# Mutating a minibinder against a kinesin light chain

The starting design is a 90-residue minibinder with three helices. It sits against a mostly helical kinesin light chain sequence from Rotaria sp. Silwood2. All structures and outcomes here are computed, with each model assessed at its interface, and none is measured.

Target: MFANCHMDIDRAMYDITSYDNALKHYEASLTIRKNELGECHSEVGISYSCIGAALCRQGEMHRSLENLHRTIKIQEQTLPSNNLELAETYNSLGLAYFTLNNLQQVANYFQKSLNIHLQILPEDHPAIRFAYNNLSRVLENDQRYEQVLLVHVKRR

Starting binder: MDFLFDDFDLEEMLDQFDDLRDFLEDLVDKNGDSYLDDLLDMFEDFQDDFEDYYDDVQSGDRPPDPEDVRFYRRQFERFANIMIALKKKQ

Predicted complex (target, then binder):
Amino acid sequence: MFANCHMDIDRAMYDITSYDNALKHYEASLTIRKNELGECHSEVGISYSCIGAALCRQGEMHRSLENLHRTIKIQEQTLPSNNLELAETYNSLGLAYFTLNNLQQVANYFQKSLNIHLQILPEDHPAIRFAYNNLSRVLENDQRYEQVLLVHVKRR
Amino acid sequence: MDFLFDDFDLEEMLDQFDDLRDFLEDLVDKNGDSYLDDLLDMFEDFQDDFEDYYDDVQSGDRPPDPEDVRFYRRQFERFANIMIALKKKQ
Repeated sequence: MFANCHMDIDRAMYDITSYDNALKHYEASLTIRKNELGECHSEVGISYSCIGAALCRQGEMHRSLENLHRTIKIQEQTLPSNNLELAETYNSLGLAYFTLNNLQQVANYFQKSLNIHLQILPEDHPAIRFAYNNLSRVLENDQRYEQVLLVHVKRR
Repeated sequence: MDFLFDDFDLEEMLDQFDDLRDFLEDLVDKNGDSYLDDLLDMFEDFQDDFEDYYDDVQSGDRPPDPEDVRFYRRQFERFANIMIALKKKQ
């Protein structure tokens, strides 16, 4: 079950309708968790994250973003500010906003992810290279922030 | 305890990256939006990074690390989810 999100393209295309069934299951689970644990609990955040992923695969990007925002709101209240799961949610938000061509939000969330990764991970970790490359690309396309990247990623 | 399910062959992951790149290239060819070109570039940079990681692990220059592999898989899944969503808009 650890690889239930790892699929080739043909499998991902066929599994779109199965995400409708998973979505109903996640929504039912969310309701139970909220009633038992309260709205600001890490397991409720996990439910929102799963719902967000399912909605994304269905093409419901705005609803996916709503659920990812609920995830991040809970995580910012329940996790340390340098927590890796928080950084991963920021990556999800950054890519989601990229599909909406909202470059300001893309830069905002990729920068937040990078700041966390730099505190925890070795400088040559793939998460840091990924965050740096994406932020650099967004800033180049925007052309308004030609010096901001060097300040936020550290010299070199 | 030897149970962390990193049972994926890294070589299989290479094939998955090639398949997703081909899928995205098809989206770019059928759609003239410039941000899709940027998304393809992002993915190709990510793919190149994974290929370098694979080579380093196979040559023994880098010990395999479950956290590295977890990052690559989670990030790959994010790209896949986004690309599937974008395909549905076409």

Binder helix 3 runs along the target from P126, past L95, to R57 and Q58. Helix 2 covers target F98 and F130 and pairs its aspartates with target R129 and R137. Helix 1 touches target I9 and M13. Each round mutates the parent sequence, meaning the best binder so far.

## Round 1: R74Q and R78L

R74Q with R78L is likely a setback. Both arginines are on helix 3. R74 forms a salt bridge with target E85, while R78 forms one with E88 and hydrogen-bonds to S92. Q74 only grazes E88, and L78 keeps just the contact with L95. This acidic patch appears to want positive charge, though the two mutations cannot be separated. Neither is kept.

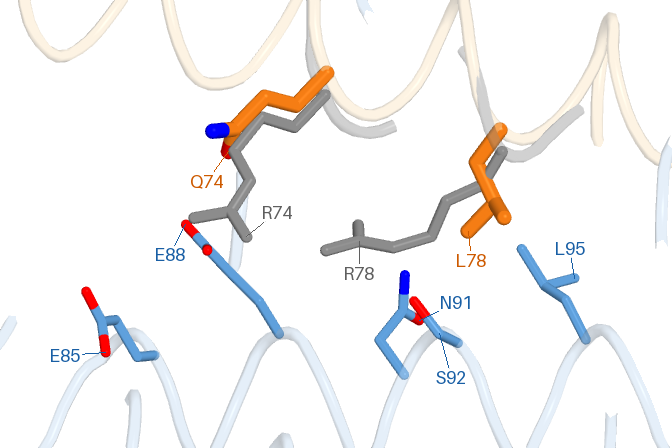
R78L and R74Q near target E85, E88, S92 and L95, with old side chains in gray, new ones in orange and target residues in blue. The close-ups each come from a single predicted structure, whose polar contacts are dashed; the text goes by what most predictions agree on, which may be fewer bonds.

## Round 2: F46H and K89L

The F46H/K89L variant probably binds much less strongly. On helix 2, H46 rests on target F130 as F46 does. At the end of helix 3, L89 brushes target G59 and M61, where K89 has no steady partner. Polar histidine may be a poor match for F130, but the contacts do not explain so large a drop or assign it to either mutation. Both are dropped.

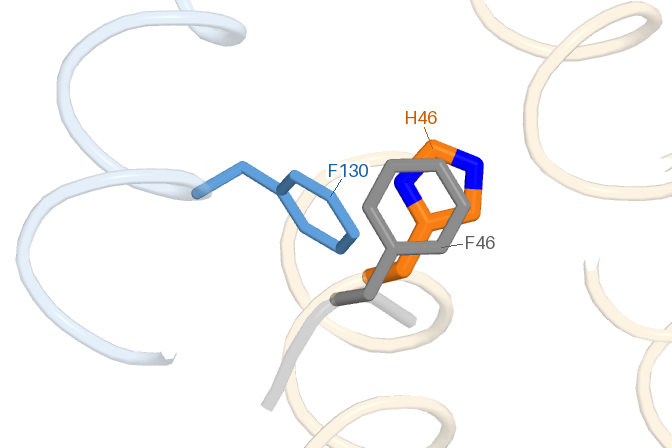
F46H beside target F130.

## Round 3: Q16K

Set against the parent sequence, Q16K is indistinguishable in predicted binding. Neither side chain at this helix 1 position holds a target contact, so the added charge has no evident partner. Q16 stays.

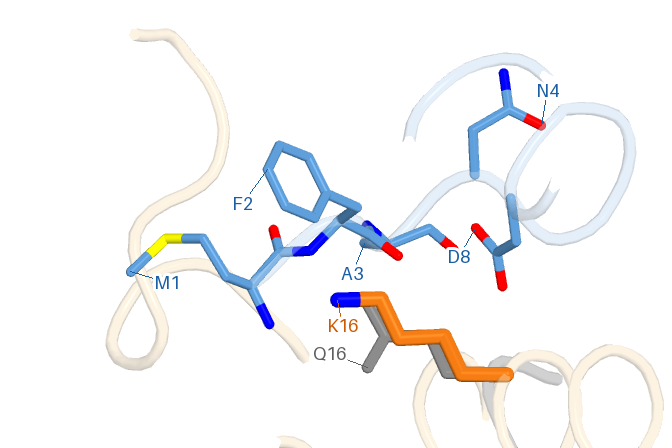
Q16K with target residues M1 to N4 and D8.

## Round 4: F71M

Introducing F71M should make binding far weaker. F71, on helix 3, lies against target P126, A127 and F130. The methionine variant yields no reliable bound model, so its contacts are unknown. A flexible chain may be unable to replace the broad, rigid ring. F71 stays.

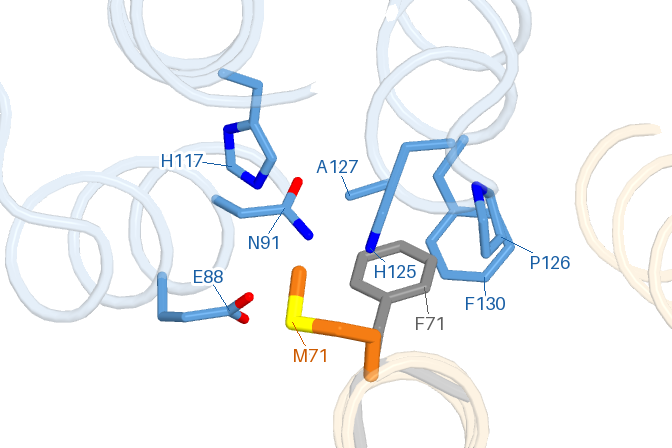
F71M among target H125, P126, A127 and F130.

## Round 5: G32K and Y35L

Once G32K and Y35L are introduced, the design is predicted to bind more tightly. On helix 2, Y35 only skims target F98, T99 and N101, whereas L35 settles onto F98 and T99. Loop position 32 has no steady contact before or after. A compact nonpolar side chain plausibly fits this surface better, although K32 could contribute indirectly. Both enter the parent sequence.

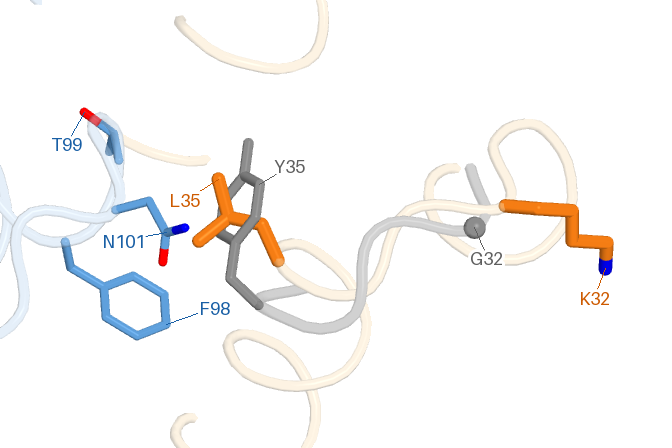
Y35L and G32K, with target F98, T99 and N101.

## Round 6: D68F

D68F is likely an improvement. Near the start of helix 3, D68 hydrogen-bonds to target H125 and touches P126. F68 trades that bond for packing across the loop from D124 to P126, and binder Y72 loses its hydrogen bond to target R129. The gain may come from covering the loop or from removing a negative charge near D124. F68 is carried forward.

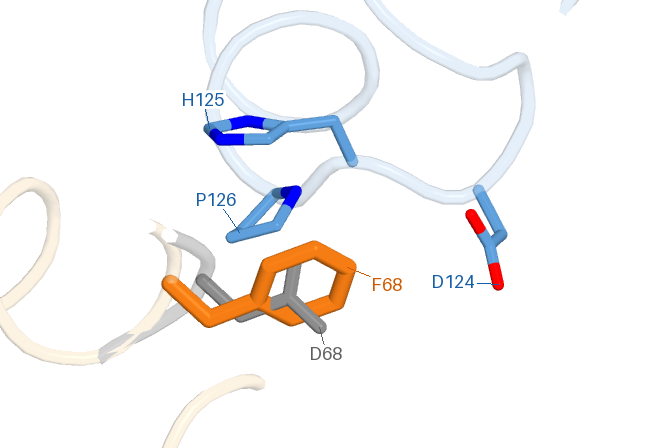
D68F at target D124, H125 and P126.

## Round 7: R73V and L86Y

The R73V/L86Y variant probably binds as strongly as the parent sequence. On helix 3, position 73 has no lasting contact in either form, and Y86 grazes target T99 just as L86 does. The larger ring seems to find no extra surface, while binder A85 loses contact with target C56. Neither mutation is kept.

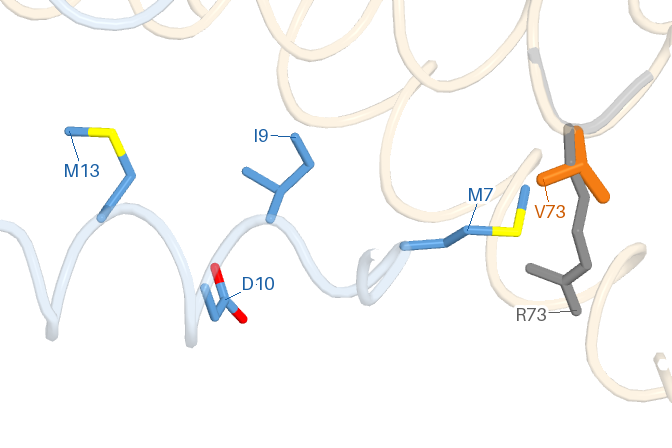
R73V near target M7, I9, D10 and M13.

## Round 8: D9H and F68T

Compared with the parent sequence, D9H/F68T shows about the same predicted binding. Position 9, on helix 1, stays off the target. T68 retains target P126 but gives up D124 and H125. Since the smaller residue is tolerated, the round 6 gain may owe more to removing aspartate than to adding a ring. The parent sequence is unchanged.

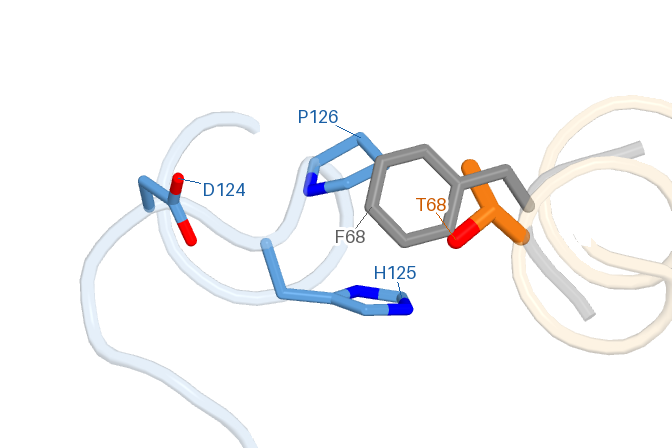
F68T beside target D124, H125 and P126.

## Round 9: E77I and I82T

Adding E77I and I82T should make binding no different. On helix 3, position 77 exchanges the salt bridge it has in the parent sequence, with target R57, for packing on M7 and D8. I82 sits on target L95 and T99, which the smaller T82 touches only lightly. Binder A85 and K89 pick up contacts with target M61 and T99, so gains and losses may cancel. Neither mutation is kept.

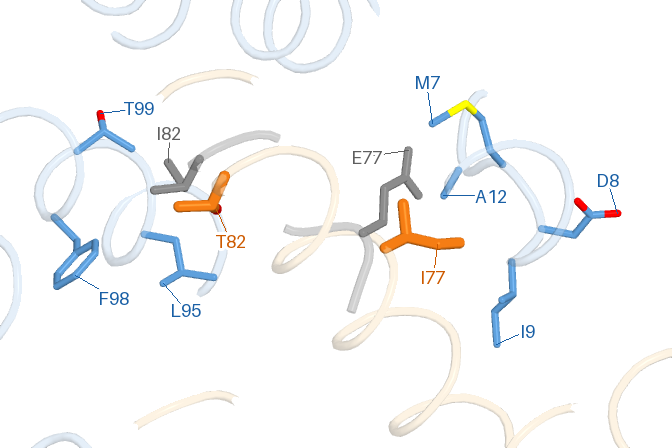
I82T and E77I, with target M7, D8, L95, F98 and T99.

## Round 10: F5A and E67D

With F5A and E67D, the design is expected to bind neither more tightly nor more weakly. Loop position 5 has no steady target contact, and either acid at position 67 on helix 3 just reaches target H125. Both sites appear peripheral, and the parent sequence stands.

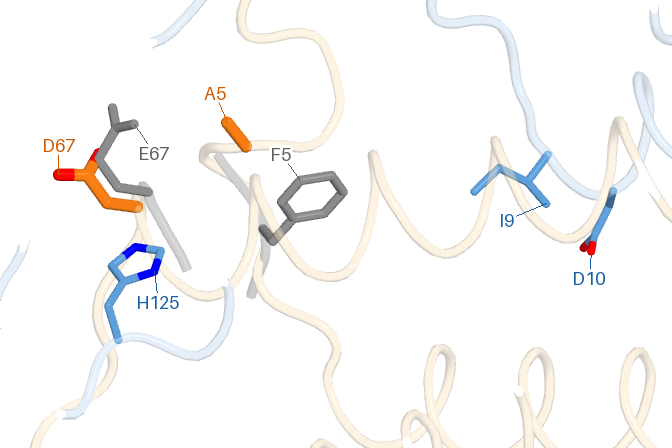
E67D and F5A, with target I9, D10 and H125.

## Round 11: F23R

F23R is likely a wash. F23, on helix 1, touches target M13 in the starting model but has no steady contact in the current parent sequence. R23 finds none either, which may be why so large a chemical change is tolerated. It is not adopted in this round.

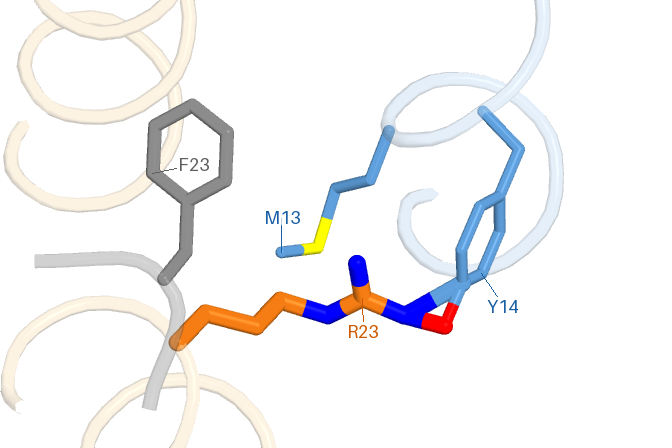
F23R near target M13 and Y14.

## Round 12: D49N and K88Y

The D49N/K88Y variant probably binds far less strongly. On helix 2, D49 forms a salt bridge with target R129. Neutral N49 merely rests on R129 and hydrogen-bonds to the P126 backbone, while binder D52 takes up a salt bridge with R129. On helix 3, Y88 loses the lysine's hydrogen bond to the target R57 backbone and lies on I16 and Q58. The replacement contacts seem to be poor substitutes, but either mutation could be responsible. Both are dropped.

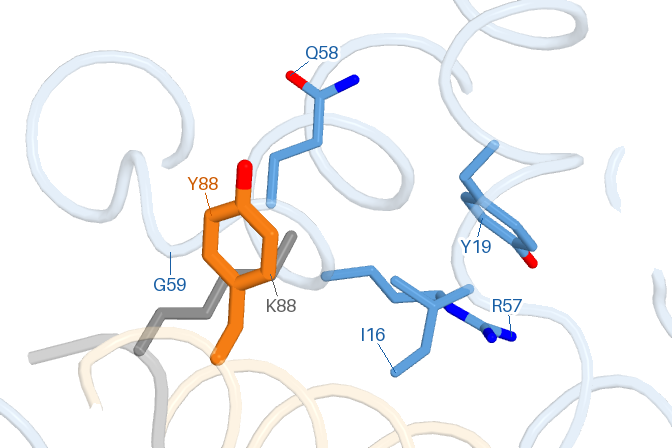
K88Y among target I16, Y19, R57, Q58 and G59.

## Round 13: L39R and E77D

Next to the parent sequence, L39R/E77D has inferior predicted binding. L39, on helix 2, covers target F98. R39 hydrogen-bonds to the F98 and T99 backbone, but binder L35 loses its hold on both residues. The shorter D77 no longer reaches target R57. Round 9 tolerates losing that salt bridge, albeit with new packing, so a charge intruding on the nonpolar F98 patch is a plausible but unproven cause. Neither mutation is kept.

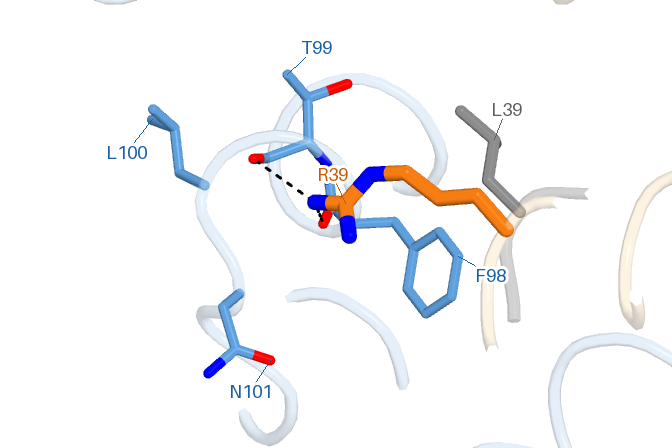
L39R beside target F98, T99, L100 and N101.

## Round 14: V69E

Introducing V69E should leave binding about the same. This helix 3 position has no steady contact as either residue, so the acid apparently has nothing to pair with. Farther along, binder K88 loses its hydrogen bond to the target R57 backbone at no evident cost. V69 stays.

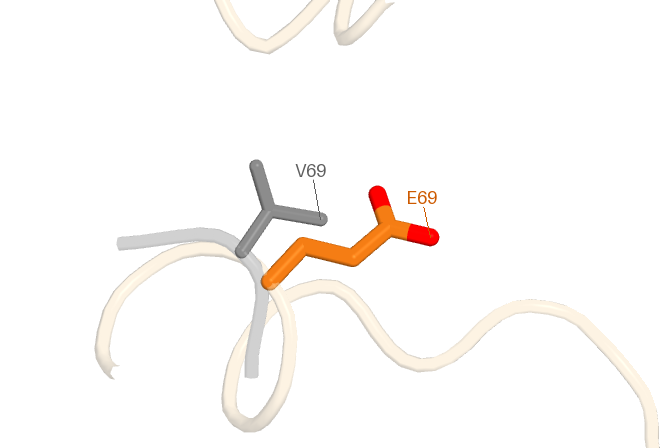
V69E, with no target residue close enough to be drawn.

## Round 15: Q16E

Once Q16E is in place, the design is predicted to be neither a tighter nor a weaker binder. E16 makes no lasting target contact. Together with Q16K, this suggests that the position is indifferent to charge. Q16 stays.

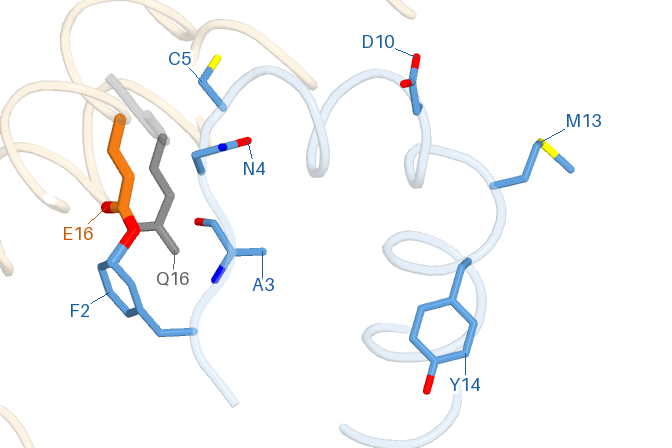
Q16E with target N4, D10, M13 and Y14.

## Round 16: F71V

F71V is likely a setback. V71 touches the same target residues as F71, namely H125, P126, A127 and F130, but presumably covers them less fully. Nearby, binder F68 loses target D124, and R74 loses E85 and E88. With methionine also disfavored, the site appears to prefer a large, flat ring. F71 stays.

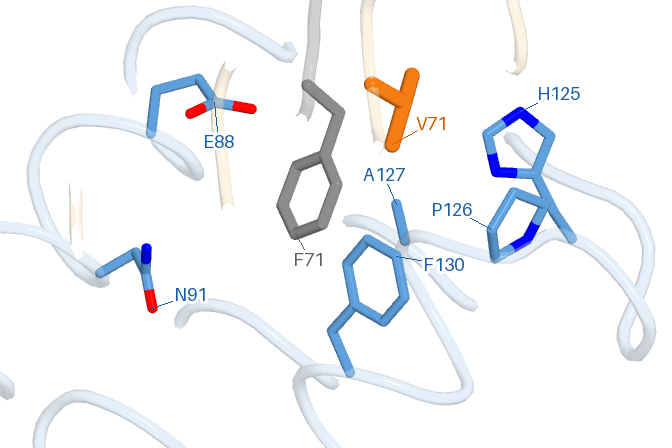
F71V among target H125, P126, A127 and F130.

## Round 17: I84M

The I84M variant probably binds about as strongly as the parent sequence. On helix 3, I84 contacts target Y19 and R57, and M84 retains only R57. Binder Q16 and R73 gain contacts with target D10 and I9, perhaps offsetting the loss. I84 stays.

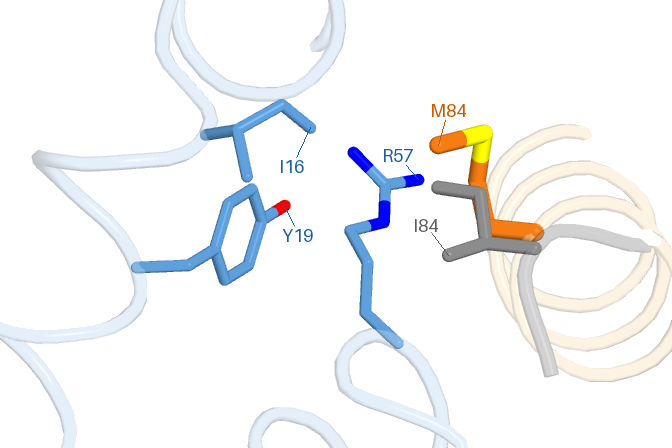
I84M near target I16, Y19 and R57.

## Round 18: F23R and F79L

Set against the parent sequence, F23R/F79L has superior predicted binding. On helix 3, F79 touches target F130, while L79 spans both L95 and F130. Binder M42 also gains F130, and Q75 hydrogen-bonds to target N91. R23 now rests on target Y14. Because F23R alone makes no difference, F79L probably drives the gain, perhaps by letting the helices seat more closely, though it may need R23 to do so. Both are kept.

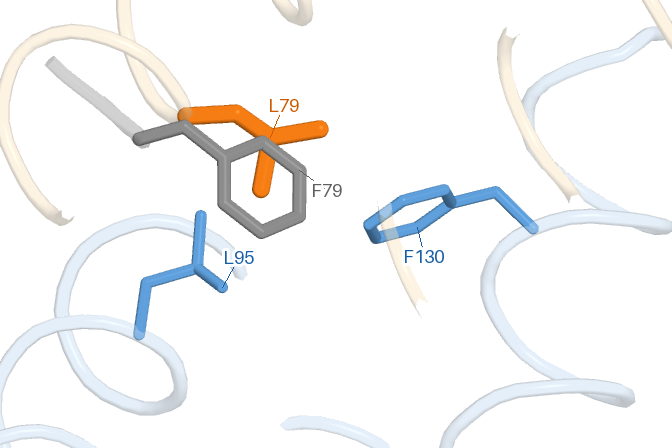
F79L beside target L95 and F130.

## The final design

The best design carries F23R, G32K, Y35L, D68F and F79L. It is predicted to bind far better than the starting design, and its interface is modelled with confidence.

Final binder: MDFLFDDFDLEEMLDQFDDLRDRLEDLVDKNKDSLLDDLLDMFEDFQDDFEDYYDDVQSGDRPPDPEFVRFYRRQFERLANIMIALKKKQ

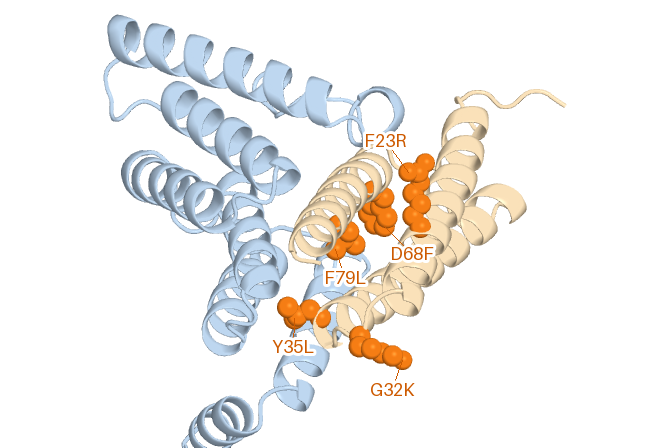
The final complex, with the target in pale blue, the binder in pale orange and side chains that differ from the start as orange spheres.

## What the target wants

The predictions favor nonpolar cover over target L95, F98, T99 and F130, supplied by binder L35, L39, M42, F46, L79 and I82. Bigger is not always better here, since the improved variants have leucine in place of a ring at 35 and 79. At target P126 and A127, however, the models prefer the ring of binder F71 to methionine or valine. Neighboring position 68 accepts phenylalanine or threonine, with aspartate less favored.

Around this core, the predictions favor complementary charges: binder R74 and R78 toward the acidic patch at target E88, and binder D45 and D49 toward target R137 and R129. The changes to avoid, on the evidence of paired mutations, are removing the charges at 74 and 78 or at 49 and 88, and placing polar side chains at 39 or 46. Substitutions at binder positions 5, 9, 16, 67, 69 and 73 leave predicted binding about the same.